User: The target is a YmaF family protein from Clostridia.

Target sequence: MPPPQPHHPHVYPDEQARLHVHDNTGKTSCEQGHSHMHPGVTGPPIPHGQSHIHELRGLTTFDFRHHHYYCAHTGPAVMLTCGNHTHFASFRTSFNFGHDHQIEGYVQVTPAETIDPPKYPPKHPPKPYDK

Starting minibinder sequence: GREARILVRKFIAKVMLASSEKEFRKALKKFAKKAEGVPSKDVVDYLEYMKMNATENGFSALTYNRLLPAYVYMRRKYYYDIIRENQ

Folding the sequences together gives this model.
Amino acid sequence: MPPPQPHHPHVYPDEQARLHVHDNTGKTSCEQGHSHMHPGVTGPPIPHGQSHIHELRGLTTFDFRHHHYYCAHTGPAVMLTCGNHTHFASFRTSFNFGHDHQIEGYVQVTPAETIDPPKYPPKHPPKPYDK
Amino acid sequence: GREARILVRKFIAKVMLASSEKEFRKALKKFAKKAEGVPSKDVVDYLEYMKMNATENGFSALTYNRLLPAYVYMRRKYYYDIIRENQ
């Protein structure tokens, strides 16, 4: 394991920051004797300080006569080797059927659609990703 | 949109009637093809609506779980449409 190094956030210009998503397929925490799968994909990058985050929105599988939904955001980019990155996320699903579940972990490293960030970050606040 | 509702309802009907994994996968491929001509946001939103109301719609666990890959596919497509539109 390499020595700890500070993680530096990426700065994405508005146009370039909309270039990738991450797979967030996983399994919820086990609550009341069961868990659910949550297949899904994040939204495009949203500028966040000197980094970016992603929306996590989706539905779980239907198990044990119910399902849950979720809408949350990842934390900032965690840079890895070879220009790859990931994001940590930790949040609760909707409360359904008398309970909810924790979804926690890292999104898929190196999304298939990732493009290199721009060389010179903008000096102005980033614009929203949506039109 | 009406187009998305028709597309999604036809797909759901095929999924509920599918008697094999092969029949389901055929329905899914046809759905994905037909969805190319329909606004992806409308399809995602209507699938989400129908799945969030699974109990009221009488969906079995099998039906619901078979609709989930279509929902994820359409949400991914919608996000990539946003990305392409802003290139």

All structures and binding outcomes here are predicted by computation rather than measured. What happens with leucine in place of the binder's Glu36?

Expert: Glu36, in helix 2, has no steady contact with the target. The mutant is predicted to bind far more weakly than the starting design. It cannot be placed reliably on the target, so contacts offer no explanation.

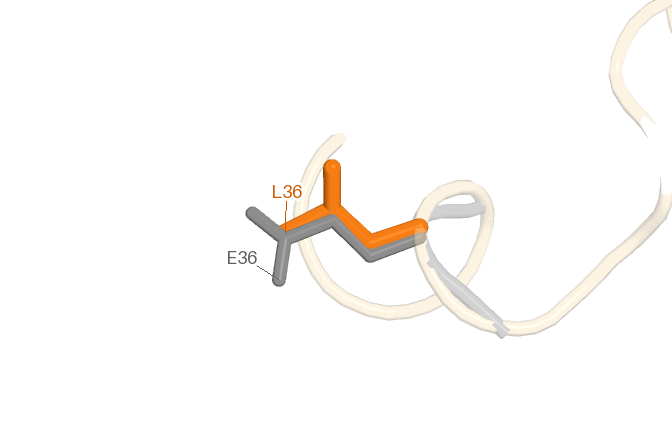
Leucine in place of Glu36, with the old side chain gray and the new one orange; target residues are blue in close-ups, but none is near enough here. The close-ups each come from a single predicted structure, whose polar contacts are dashed; some don't hold up in repeat predictions, and the text doesn't count them.

User: What about arginine in place of Ile82?

Expert: Ile82 sits in the binder's helix 4 without a consistent target partner. Predicted binding is essentially unchanged, so isoleucine stays. The arginine reaches the target's Pro44, but that contact apparently adds little.

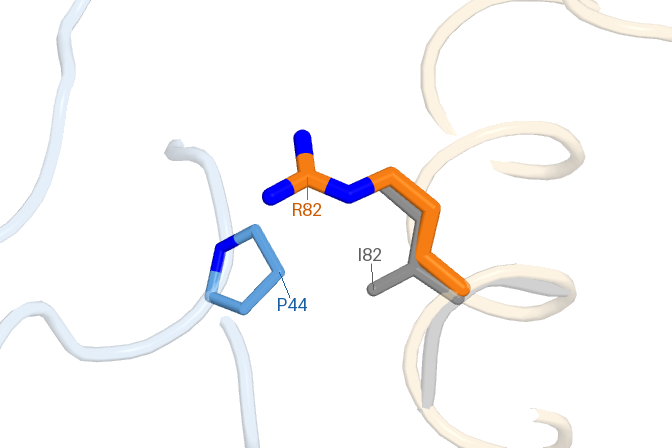
Arginine in place of Ile82, with the target's Pro44.

User: And isoleucine in place of Arg76?

Expert: Arg76, in helix 4, rests against the target's Val41. This mutation is predicted to impair binding severely, and no dependable bound arrangement emerges. Although valine is a hydrophobic partner, the site may need arginine's reach or charge, and short, branched isoleucine supplies neither.

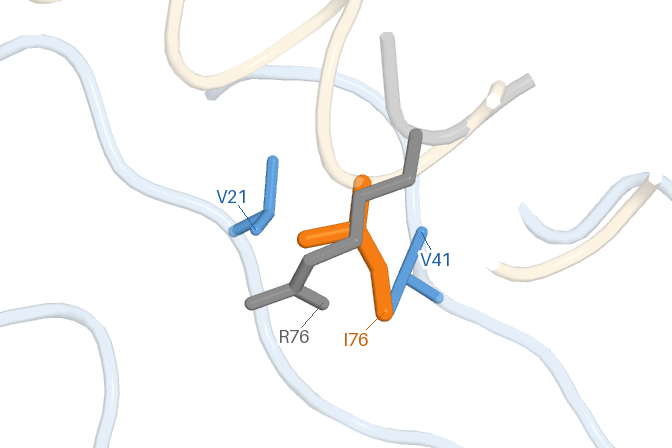
Isoleucine in place of Arg76, with the target's Val21 and Val41.

User: How does lysine in place of Glu23 fare?

Expert: The binder's Glu23, in helix 2, makes no lasting target contact. The mutant is predicted to bind more tightly and becomes the working design. Lysine finds no steady partner either, so any effect is probably indirect, perhaps through the reversed charge altering the binder's overall electrostatics.

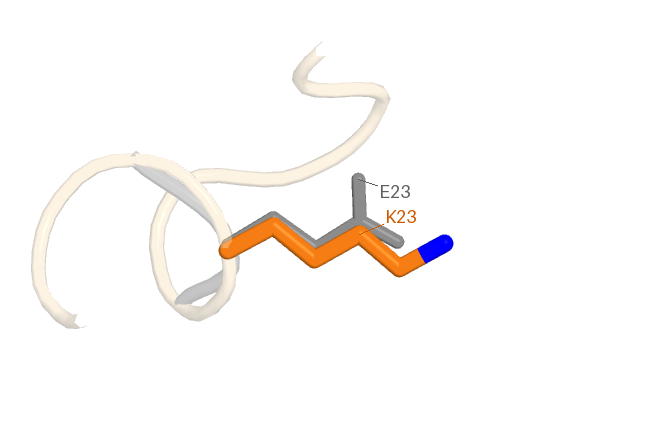
Lysine in place of Glu23, with no target residue close enough to draw.

User: On that working design, what does leucine in place of Lys33 do?

Expert: Lys33, in helix 2, only grazes the target's Tyr120. The mutation is predicted to impair binding and is dropped. Leucine has no steady contact, and the binder's Arg25, Leu28 and Lys29 lose their respective contacts with Lys123, Pro121 and Tyr120 in the target's proline-rich tail. Whether those losses cause the decline is uncertain.

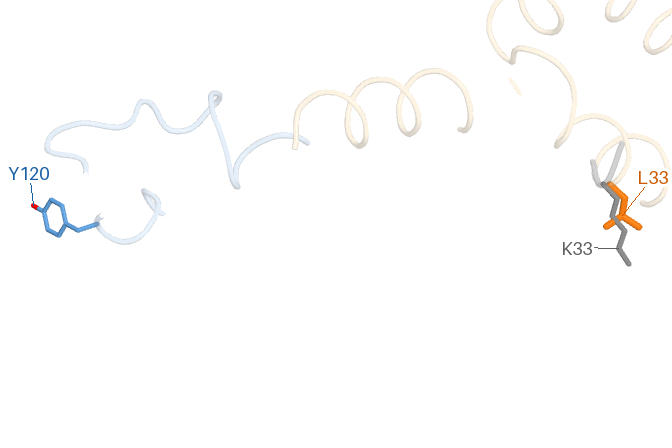
Leucine in place of Lys33, with the target's Tyr120.

User: The next step is isoleucine in place of Asn86. What happens?

Expert: Asn86, at the end of helix 4, brushes the target's Leu19. This variant is predicted to bind more weakly than the working design. Isoleucine touches Leu19 just as lightly, while the binder shifts and the same contacts between helix 2 and the target's tail disappear. The added hydrophobicity seems to gain nothing locally.

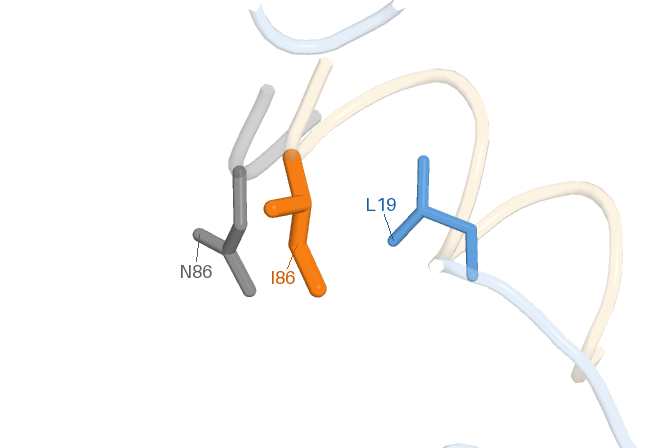
Isoleucine in place of Asn86, with the target's Leu19.

User: What about phenylalanine in place of Leu28?

Expert: Leu28, in helix 2, lies against the target's Pro121. The mutation is predicted to improve binding, so it joins Lys23 in the working design. Phenylalanine has no steady target contact, and the binder's Arg25, Lys29 and Pro69 also let go of the target's Lys123, Tyr120 and Pro125. The contacts do not explain the gain, but they suggest that this grip on the tail is dispensable. The larger ring might improve packing within the binder.

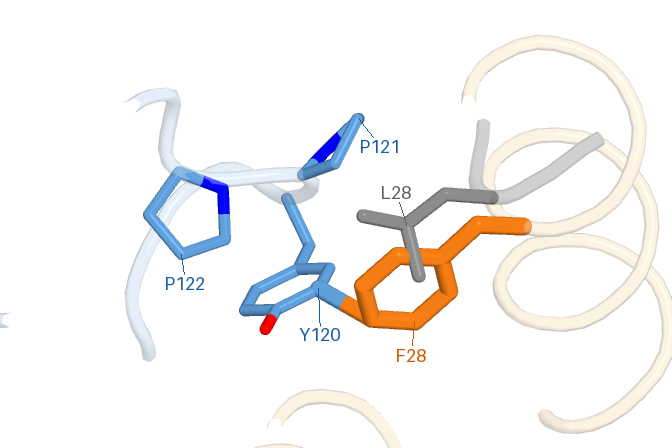
Phenylalanine in place of Leu28, with the target's Tyr120, Pro121 and Pro122.

User: And valine in place of Pro69?

Expert: The binder's Pro69, in helix 4, has no consistent target partner in the working design. With valine, the binder is predicted to bind much more weakly. Valine gains no contact, so the cause may be structural: proline often bends a helix, and a bend here could help position the neighbouring interface residues.

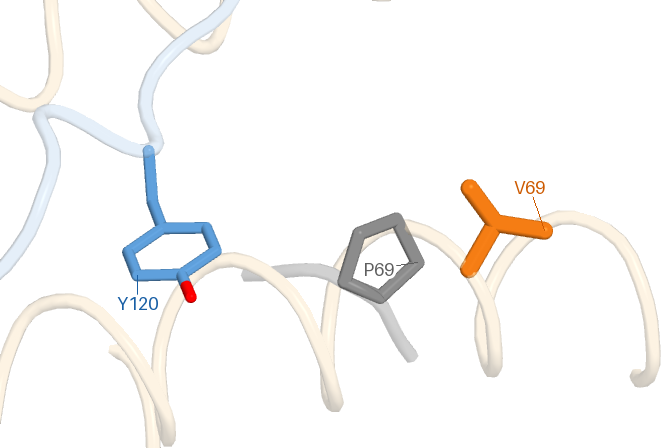
Valine in place of Pro69, with the target's Tyr120.

User: What does tryptophan in place of Tyr78 do?

Expert: Tyr78 is in helix 4 and does not steadily touch the target. The mutation is predicted to impair binding greatly. Tryptophan makes no steady contact either, but the binder moves. Its Leu68 and Val72 separate from the target's Leu59 and Gly40, and its Tyr79 loses a hydrogen bond to the target's Glu55. The bulkier ring may disturb how helix 4 sits within the binder.

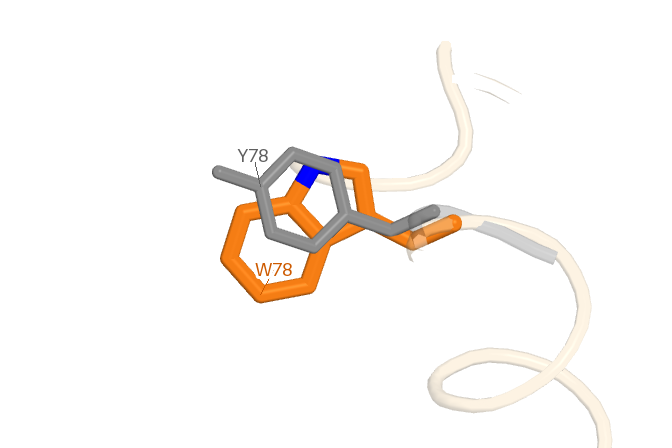
Tryptophan in place of Tyr78, with no target residue near enough to show.

User: How about aspartate in place of Pro69?

Expert: This is the same helix 4 proline, still without a steady target contact. The aspartate version is predicted to bind far more weakly and has no reliable position on the target. Since a hydrophobic and a charged replacement both fare badly, proline's effect on the backbone is plausibly what matters.

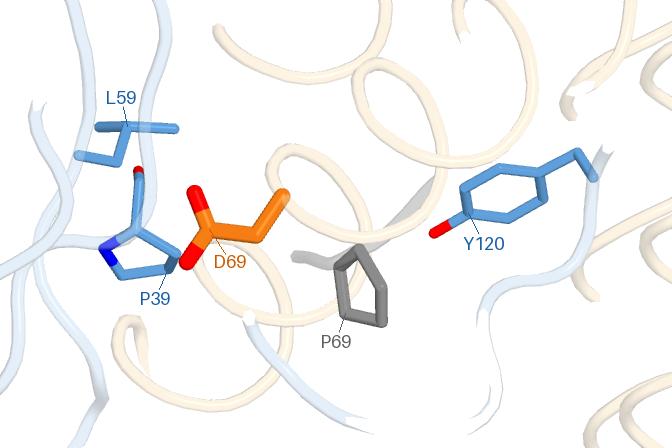
Aspartate in place of Pro69, with the target's Pro39, Leu59 and Tyr120.

User: What follows from leucine in place of Tyr71?

Expert: Tyr71, in helix 4, lies across the target's Gly58 and Leu59. Leucine is predicted to impair binding sharply. It keeps Leu59 but loses Gly58. The binder's Arg75 gains contact with the target's Val41, while its Glu48 loses a salt bridge to the target's Arg57 and its Tyr79 loses the hydrogen bond to Glu55. A flat ring probably covers the exposed backbone at glycine better than a branched side chain can.

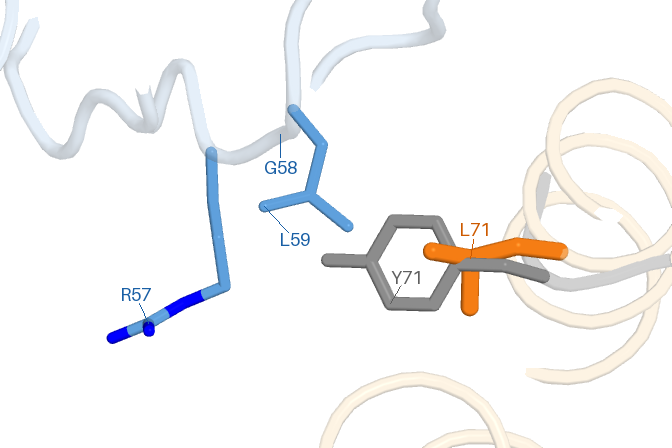
Leucine in place of Tyr71, with the target's Arg57, Gly58 and Leu59.

User: And tryptophan in place of Glu48?

Expert: Glu48, in helix 3, forms that salt bridge with the target's Arg57. The mutant is predicted to bind more weakly. Tryptophan does settle against the target's Gly58, Leu59 and Tyr69. The binder's Arg75 also gains a hydrogen bond to the Arg57 backbone, and its Tyr79 and Asn86 meet the target's Val21 and Leu19. However, the salt bridge is gone, the binder's Tyr71 leaves Gly58, and Tyr79 loses the target's Val41 and Glu55. The new contacts seem not to repay those they displace.

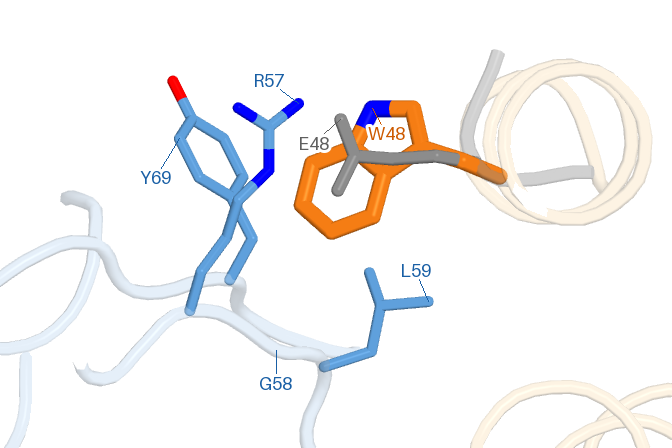
Tryptophan in place of Glu48, with the target's Arg57, Gly58, Leu59 and Tyr69.

User: The next step puts tyrosine in place of Arg75. How does it fare?

Expert: Arg75, in helix 4, leans on the target's Arg57, bringing two positive charges close together. Replacing it is predicted to impair binding severely, and no trustworthy complex emerges. Arginines can stack despite their like charges, and the binder's Glu48 may offset the repulsion, so this pairing could be more useful than it looks.

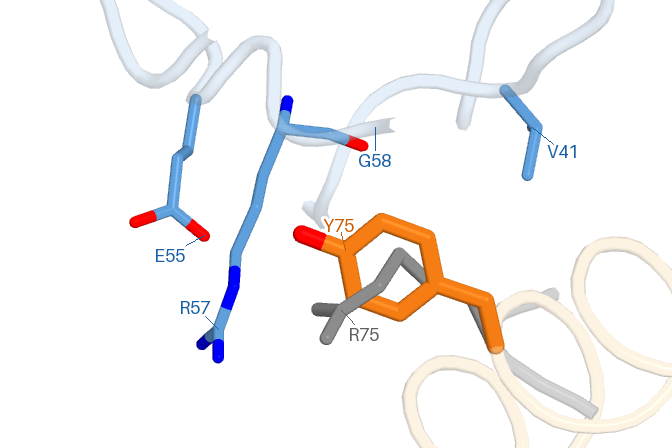
Tyrosine in place of Arg75, with the target's Val41, Glu55, Arg57 and Gly58.

User: What about tryptophan in place of Val72?

Expert: Val72, in helix 4, fits against the target's Pro39 and Gly40. This variant is predicted to bind far more weakly, with no convincing placement on the target. The helix probably approaches this target loop too closely to leave room for tryptophan.

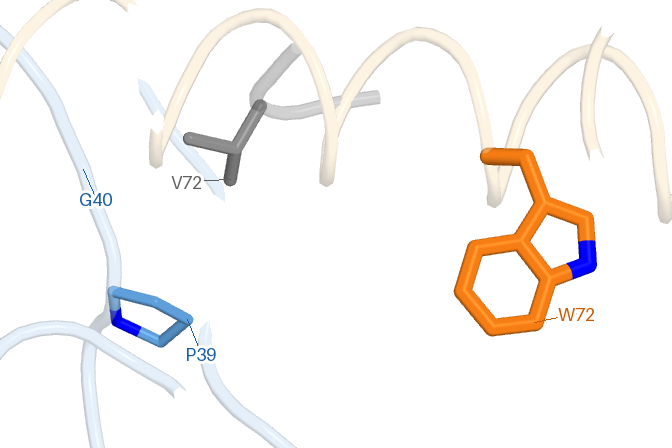
Tryptophan in place of Val72, with the target's Pro39 and Gly40.

User: What happens with aspartate in place of Ile83?

Expert: Ile83, late in helix 4, nestles among the target's Leu19, His20 and Pro44. The mutation is predicted to impair binding greatly. Aspartate retains only Leu19, and the binder's Leu68 loses the target's Leu59. A short, charged side chain likely covers this largely nonpolar patch poorly and is costly to take out of water.

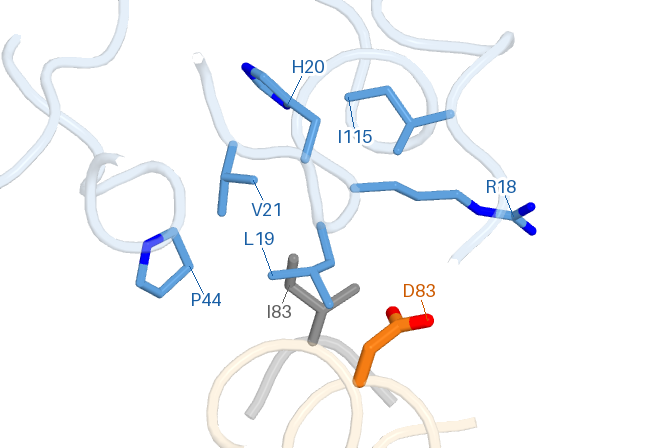
Aspartate in place of Ile83, with the target's Arg18, Leu19, His20, Val21, Pro44 and Ile115.

User: And leucine in place of Lys51?

Expert: Lys51, in helix 3, rests on the target's Leu59. With leucine, the binder is predicted to bind more tightly, and the mutation enters the working design. The partner is still Leu59, so the gain probably comes from better-matched chemistry, with a nonpolar side chain now meeting a nonpolar one.

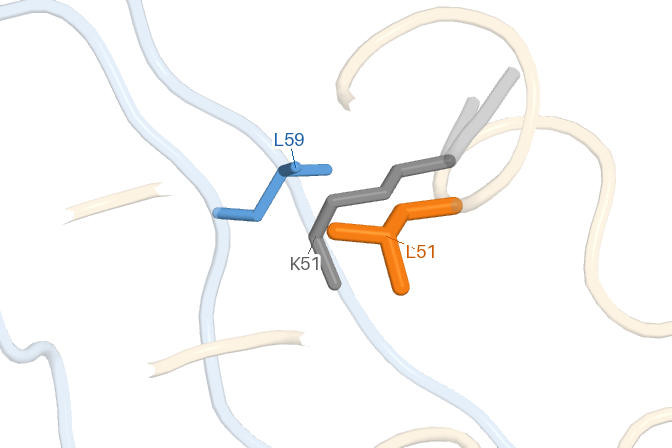
Leucine in place of Lys51, with the target's Leu59.

User: Which design is best overall?

Expert: It carries lysine in place of Glu23, phenylalanine in place of Leu28 and leucine in place of Lys51. It is predicted to bind far more tightly than the starting design, and its interface is modelled with confidence.

Final sequence: GREARILVRKFIAKVMLASSEKKFRKAFKKFAKKAEGVPSKDVVDYLEYMLMNATENGFSALTYNRLLPAYVYMRRKYYYDIIRENQ

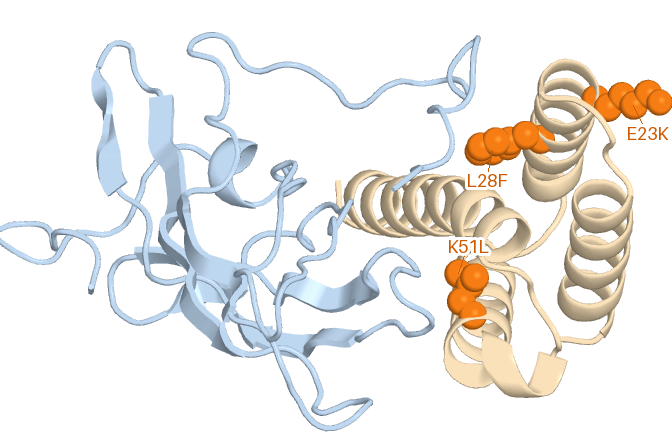
The whole final complex, with the target pale blue, the binder pale orange and the side chains that differ from the start as orange spheres.

User: What does this target want from a binder?

Expert: The predictions favor an interface carried mainly by helix 4. They prefer an aromatic Tyr71 over the target's Gly58 and Leu59, a compact Val72 against its Pro39 and Gly40, and a hydrophobic Ile83 at its Leu19, His20 and Pro44. They also favor keeping Arg75 beside the target's Arg57, and Arg76 on its Val41. In the final model, Arg76 additionally forms a salt bridge with the target's Asp23.

Other helix 4 contacts appear in the model but are untested by mutation. The binder's Tyr64 hydrogen-bonds to the target's His67 and Thr60 backbone, and Asn65 to its Phe62 backbone. The binder's Leu68, Tyr79 and Tyr80 cover target surface that includes Pro39, Val41 and Val21, respectively.

On helix 3, the predictions favor an acidic Glu48 facing the target's Arg57 and a nonpolar Leu51 on its Leu59. Elsewhere in the binder, they favor Lys23 and Phe28, and keeping Glu36, Pro69 and Tyr78, probably for indirect reasons. They disfavor a bulky ring at binder position 72, a negative charge at 83, and trading Glu48, Arg75 or Arg76 for more hydrophobic surface.